The target is a Nif11 domain-containing protein from Solidesulfovibrio, with the sequence: MPPHTPAFSPNLQWLPRRRSAMTMDNVRRLYERFETDKELRKKLYMAEGKDAREAALREAGLFFTDAEFDEMIDPLHVKCQTVEEAERFFEFRNWWDMLRRS

The starting design is an 83-residue minibinder: MEEREREREARFRLLESFFRVFSEAKRLYEEAKRRGDERAVRSLKSFLRRLHRRFGERMRRRRFPPRFIRYVLRLFRRFERRD

Folding the sequences together gives this model.
């Protein structure tokens, strides 16, 4: 089956130059799953401490550092087009702040 | 140590049940605002304030860390005023 455009298998090692850019996108991916994935929320909540929480993120393929989370706040907030979207985003940020301040 | 994990899971369940009720009530509140139903808006705001008080009391009785109580307070900030 010939690839159309986005699905072909290029050599990915040279396409993403920096791992931090890929891991910063994981903040957005967690936000997308936050409201609907109760099992992910439970796993992250039940993790005791930063190391366990980061391990849970790695298991989910969503690892990011605290610095990467902080750096993504403004870019994600700017993308909100309604007051309701901004409120939802700040609920997510406040939820993560609640977990990581242990 | 299994007792500590059971208590943490019970706290998670309490937070999740709150999240579910709050999200539905908030959705109904926003719908009532959009259609101009002022009686429903006042009623849902009153319900959300009562929900906040009930949940805050339960969280304190279960000795939640203060950061969890602050999280709940942030969710209710816009509903704290009576009018």
């Amino acid at each position: 089956m010939p690839p159309h455009t986005p699905a072909f298998s290029p050599n990915l090692q040279w396409l993403p130059r920096r791992r931090s850019a890929m891991t910063m996108d994981n903040v957005r991916r967690l936000y997308e799953r936050f409201e609907t994935d109760k099992e992910l929320r439970k796993k992250l909540y039940m993790a005791e401490g930063k190391d366990a929480r980061e391990a849970a993120l790695r298991e989910a393929g969503l690892f990011f550092t605290d610095a990467e989370f902080d750096e993504m706040i403004d870019p994600l907030h700017v993308k909100c087009q309604t007051v309701e979207e901004a409120e939802r985003f700040f609920e997510f940020r406040n939820w993560w702040d609640m977990l990581r301040r242990s | 140590m299994e007792e500590r994990e059971r208590e943490r899971e019970a706290r998670f369940r309490l937070l999740e049940s709150f999240f579910r009720v709050f999200s539905e009530a908030k959705r109904l509140y926003e719908e009532a605002k959009r259609r101009g139903d002022e009686r429903a808006v006042r009623s849902l705001k009153s319900f959300l304030r009562r929900l906040h008080r009930r949940f805050g009391e339960r969280m304190r009785r279960r000795r939640f860390p203060p950061r969890f109580i602050r999280y709940v307070l942030r969710l209710f900030r816009r509903f704290e005023r009576r009018d």

The site is largely helical. Binder helix 1 lies along the target stretch from Lys38 to Glu48, which includes Tyr45 and Met46, and also reaches the acidic target residues Glu87 and Glu91. Binder helix 3 meets Glu87 and the target surface from Asn94 to Ser102.

All structures and binding outcomes here are computed predictions, not experimental measurements. Each mutant is built from, and compared with, the best binder so far, called the working design.

## Larger side chains on helix 3

The binder with Y71W and L75M is predicted to match the working design. Binder Tyr71 rests on target Asn94, Trp95 and Met98; tryptophan keeps Met98 but trades the others for Asp97 and Arg101. Met75 reaches target Asn94, where leucine only grazed Glu91. The contacts seem redistributed rather than improved, and neither change is kept.

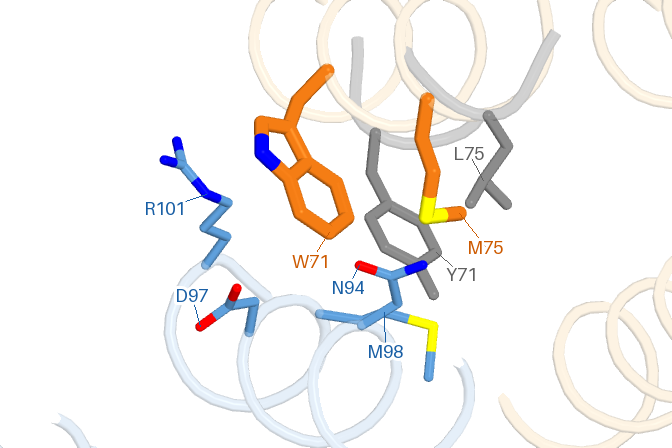
Y71W and L75M near target Asn94, Asp97, Met98 and Arg101, with old side chains gray, new ones orange and target residues blue. In every panel, a dashed line is a polar contact in that particular model; some don't hold up in repeat predictions, and the text doesn't count them.

## Moving an aromatic ring

With F68V and R78Y, predicted binding stays level. Valine keeps target Met98 but no longer reaches Tyr45, while Tyr78 lies against target Glu87 in place of arginine's salt bridge. Both lost interactions appear replaceable, but the working design stands.

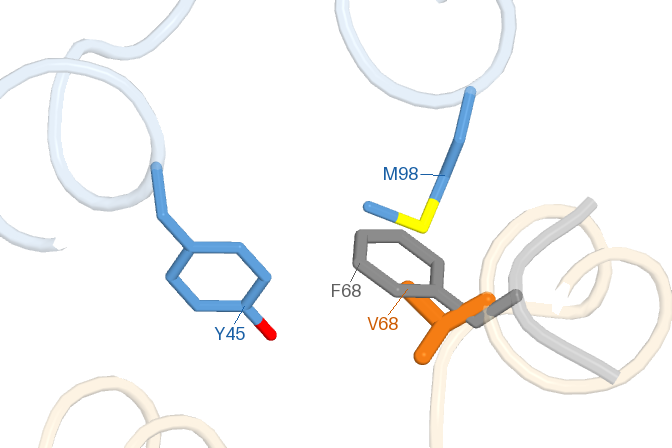
F68V with target Tyr45 and Met98.

## Arginines at either end of the site

R8A with R67H is a predicted loss for binding. Binder Arg8 normally hydrogen-bonds to the backbone of target Tyr45, Met46 and Ala47, and Arg67 to that of Met98. Alanine cannot make such side-chain bonds, and histidine has less reach. The mutant has no reliable pose, so neither change can be singled out, and both are dropped.

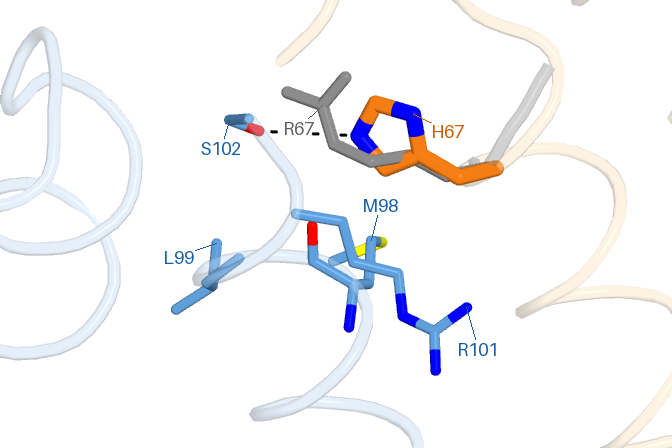
R67H with target Met98, Leu99, Arg101 and Ser102.

## Two arginines of helix 3

R67Y with R74N gives a binder of comparable predicted strength. Tyr67 merely brushes target Arg101, giving up the bond to Met98, and Asn74 loses a marginal contact with target Asn94. Neither change is adopted, but this tolerance points to Arg8 as the likelier cause of the preceding loss.

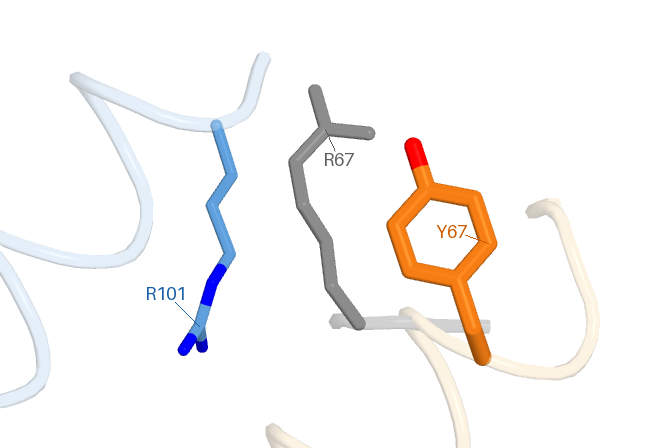
R67Y with target Arg101.

## A lysine and a tyrosine

Carrying K26Y and Y71I, the binder is severely impaired in predicted binding and is set aside. Binder Lys26 had formed salt bridges with target Glu87 and Glu91, and Tyr71 had covered Asn94, Trp95 and Met98. Losing both the charge and the ring may be too much, though no pose is dependable enough to show why.

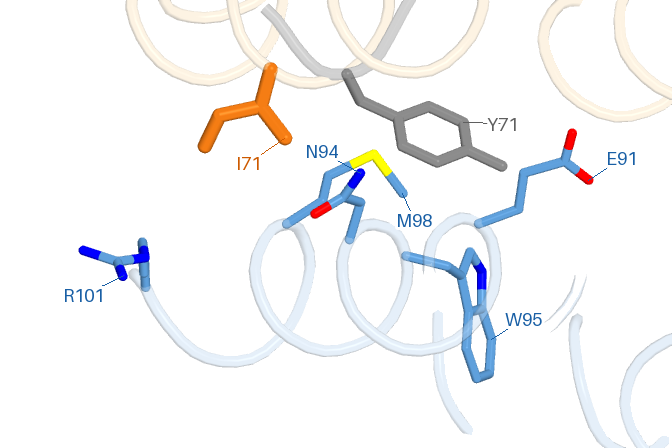
Y71I, laid onto the earlier pose, with target Glu91, Asn94, Trp95, Met98 and Arg101.

## Exchanging aromatics

For F12Y with Y71W, the computed result is a loss, and both are discarded. Binder Phe12 nestles among target Lys38, Arg41, Lys42 and Tyr45, where an added hydroxyl may fit poorly. The earlier tolerance of Trp71 casts suspicion on position 12, but the changes are not isolated and the pose is uncertain.

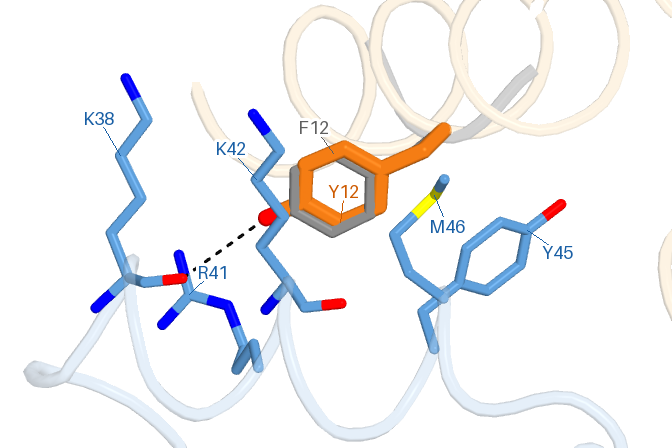
F12Y with target Lys38, Arg41, Lys42, Tyr45 and Met46.

## Phenylalanine for arginine

The binder with R8F and R78F is predicted to fall far below the working design, which is retained. No convincing pose emerges. Phenylalanine can supply neither Arg8's hydrogen bonds to the target backbone nor Arg78's salt bridge to target Glu87. Since position 78 has already accepted a ring, position 8 is the stronger suspect.

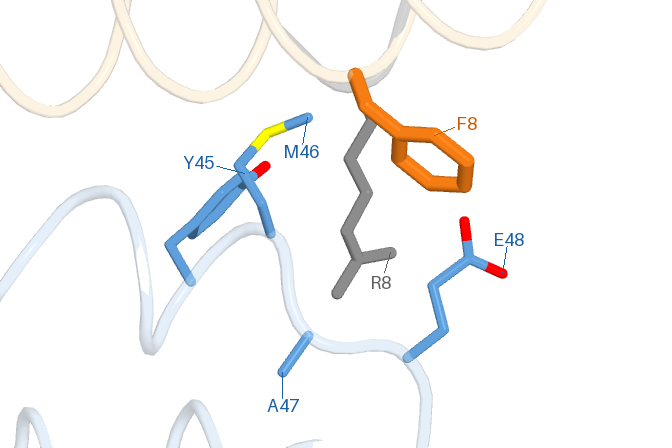
R8F, laid onto the earlier pose, with target Tyr45, Met46, Ala47 and Glu48.

## The charges facing the glutamates

With K26Q and R78K, expected binding holds steady. Both positions lose their salt bridges, and Lys78 sits near the like-charged target Arg93. The binder shifts, bringing its Glu16 to target Tyr45 and its Phe19 to Glu91 while loosening Arg8. These new contacts may compensate, and the mutant is not taken forward.

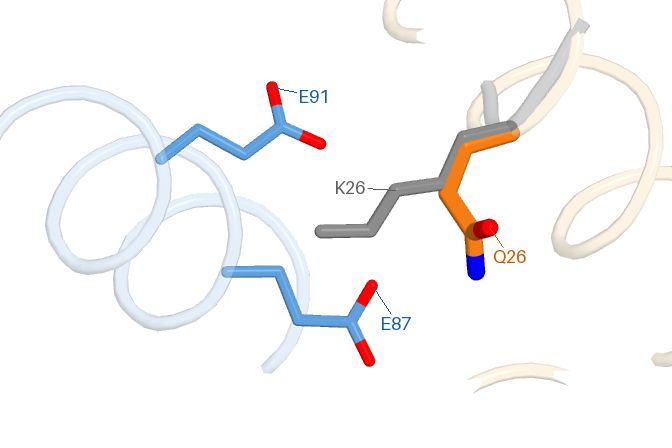
K26Q with target Glu87 and Glu91.

## Tyrosines on helix 1

F22Y with E30Y is a predicted gain for binding. Binder Glu30 had placed a negative charge beside target Glu87; tyrosine removes that repulsion and spreads over Val83, Glu84 and Glu87. Tyr22 settles against target Glu91, which phenylalanine hardly reached. Neutral rings with hydrogen-bonding hydroxyls plausibly suit this acidic patch. Their separate contributions are unknown, and both enter the working design.

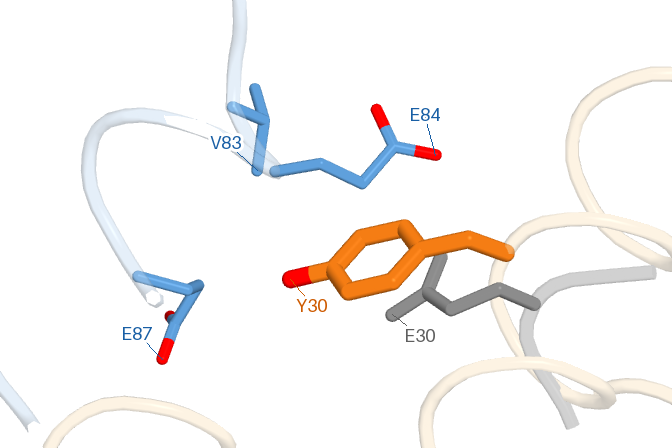
E30Y with target Val83, Glu84 and Glu87.

## Beside the target methionines

E9L with F68A yields a far stronger predicted binder. Leu9 gives up glutamate's salt bridge to target Lys42 but offers Met46 a nonpolar partner. Ala68 stays on target Met98, leaves Tyr45 and gains a backbone hydrogen bond to Ser102. Binder Leu15 returns to Tyr45, a contact lost with the previous mutant, and binder Tyr71 gains a backbone hydrogen bond with target Asn94.

Removing the bulky ring may let the helices seat better, although valine at 68 brought no gain in another pairing. The credit cannot be divided, and both changes are carried forward.

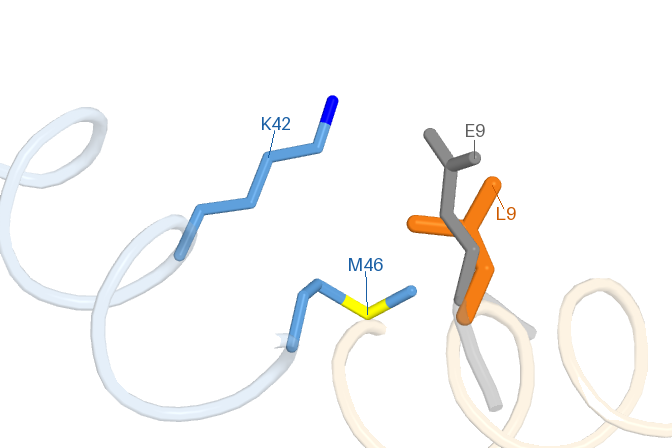
E9L with target Lys42 and Met46.

## Helix 2 and a hydroxyl

Carrying E57A and Y71F, the binder is unchanged in predicted binding. Position 57, on helix 2, makes no lasting target contact either way. Phe71 keeps target Asn94 and Met98 and gains Trp95, while losing Asp97, Arg101 and the backbone bond. The hydroxyl appears dispensable, and the working design stays.

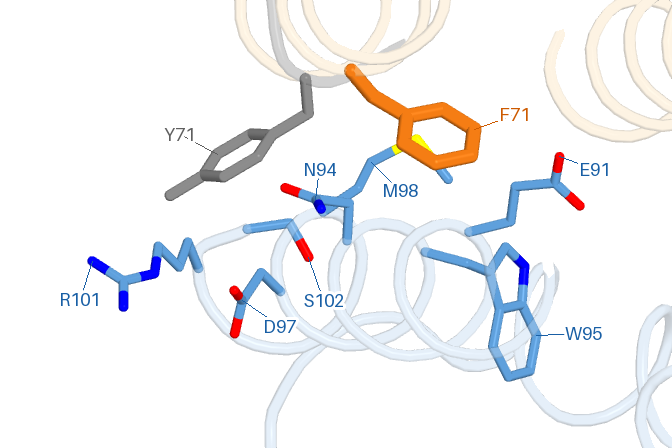
Y71F with target Glu91, Asn94, Trp95, Asp97, Met98, Arg101 and Ser102.

## Hydrophobic changes on helix 3

For R67V with L75F, the prediction is parity. Valine leans on target Arg101, which arginine now only skims. Phe75 retains leucine's contacts with target Glu91 and Asn94 but loses Phe90, so the larger side chain adds no evident coverage. Neither is kept.

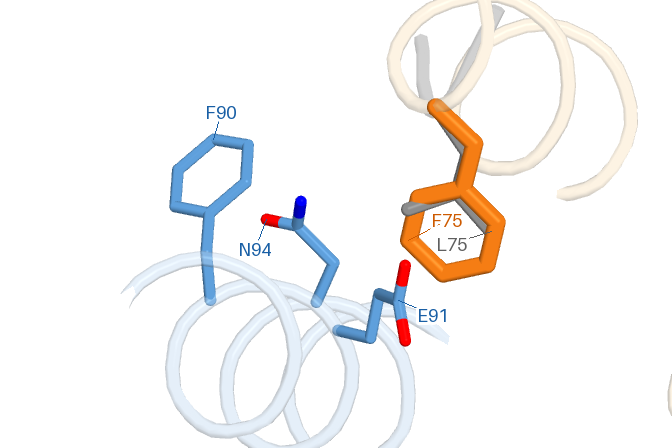
L75F with target Phe90, Glu91 and Asn94.

## Proline and serine

The binder with E16P and A68S is predicted to equal the working design and does not replace it. Pro16 loses the salt bridge to target Arg41, Ser68 leaves target Met98 and Ser102, and the binder takes a different pose. Proline also tends to disrupt helices, so these changes leave the parity unexplained.

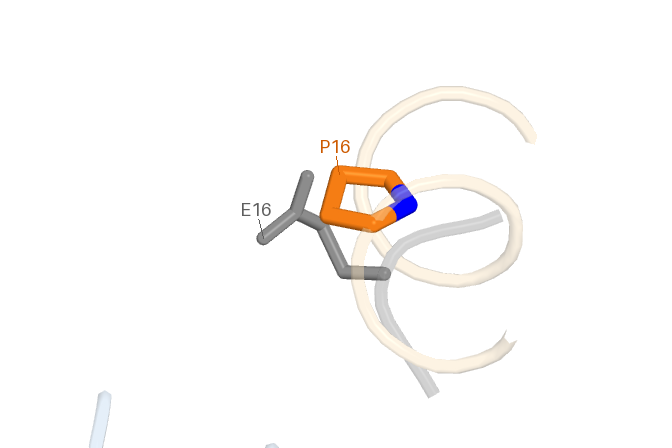
E16P, with no target residue close enough to be drawn.

## A charge reversal

With R67E and R78K, predicted binding neither rises nor falls. Glu67 lies against target Met98 and Arg101 without forming a salt bridge, and Lys78 preserves the one to target Glu87. The backbone bonds at binder positions 68 and 71 disappear, perhaps offsetting the closer contact at 67. The working design is retained.

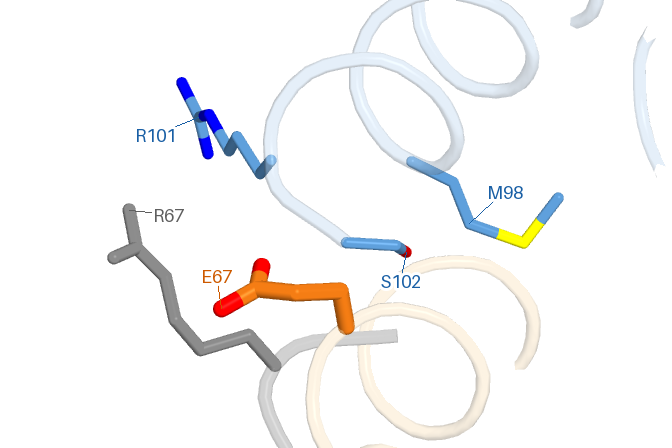
R67E with target Met98, Arg101 and Ser102.

## The reversal with another partner

E5Q with R67E is predicted to be neutral for binding. Position 5 remains peripheral, with glutamine just grazing target Met46 and Glu48. Glu67 again meets target Met98 and Arg101, suggesting that charge at 67 matters little. Neither change is adopted.

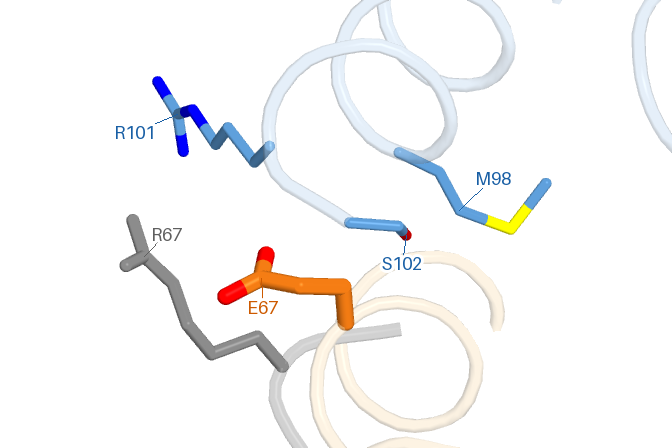
R67E in this mutant, with target Met98, Arg101 and Ser102.

## Glutamines beside target Tyr45

R8Q with L15Q gives a weaker predicted binder, which is dropped. Gln8 preserves the hydrogen bond to the backbone of target Tyr45 but no longer reaches Glu48. Gln15 stays on target Met98 and replaces leucine's nonpolar contact with Tyr45 by a hydrogen bond. Polar bonds alone apparently do not make up for the lost reach, charge and packing.

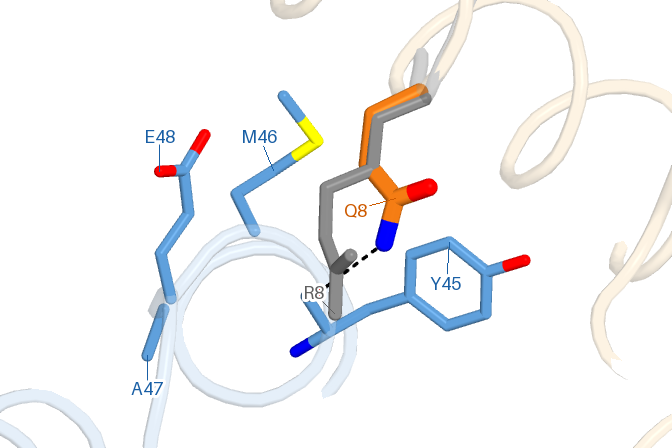
R8Q with target Tyr45, Met46, Ala47 and Glu48.

## Shorter side chains at 8 and 15

Carrying R8N and L15V, the binder is impaired in predicted binding. Asn8 touches only target Met46 and Val15 only Met98, so both lose Tyr45, probably because they are too short. Neither is kept.

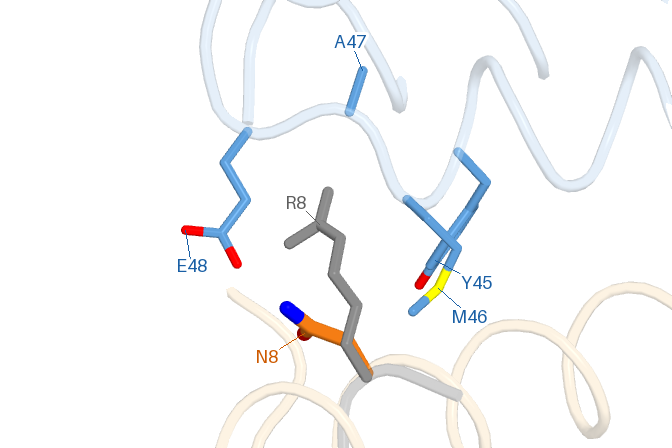
R8N with target Tyr45, Met46, Ala47 and Glu48.

## What the target asks of a binder

The best design carries E9L, F22Y, E30Y and F68A. It has a confidently modelled interface and is predicted to bind far better than the starting design: MEERERERLARFRLLESFFRVYSEAKRLYYEAKRRGDERAVRSLKSFLRRLHRRFGERMRRRRFPPRAIRYVLRLFRRFERRD

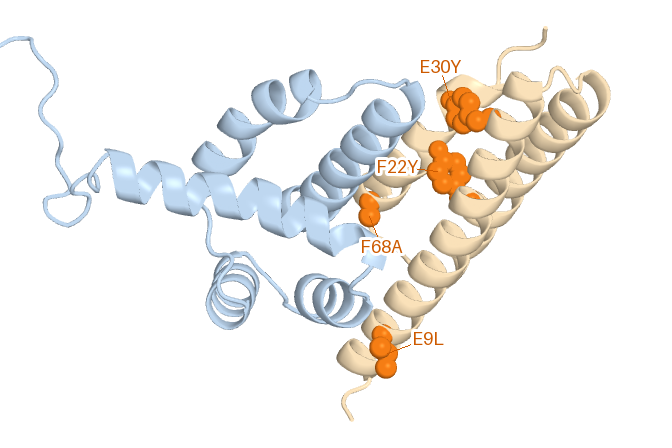
The final complex, with the target pale blue, the binder pale orange and the side chains that differ from the start as orange spheres.

Around target Tyr45 and Met46, the predictions favor a long, hydrogen-bonding arginine at binder position 8, phenylalanine at 12 and leucine at 9 and 15. Every mutant replacing Arg8 is predicted to bind less well, although each carries a second change.

At the target's acidic patch of Glu84, Glu87 and Glu91, they favor binder tyrosines at 22 and 30, supported by salt bridges from Lys26, Arg34 and Arg78. Near target Met98, they favor alanine at 68 and an aromatic ring at 71. Positions 67, 75 and 78 appear more permissive.

The predictions argue against an acid facing target Glu87, short or polar replacements for Leu15, a hydroxyl on Phe12, and losing Lys26 together with the ring at 71. Since all changes come in pairs, each single-residue preference remains an inference.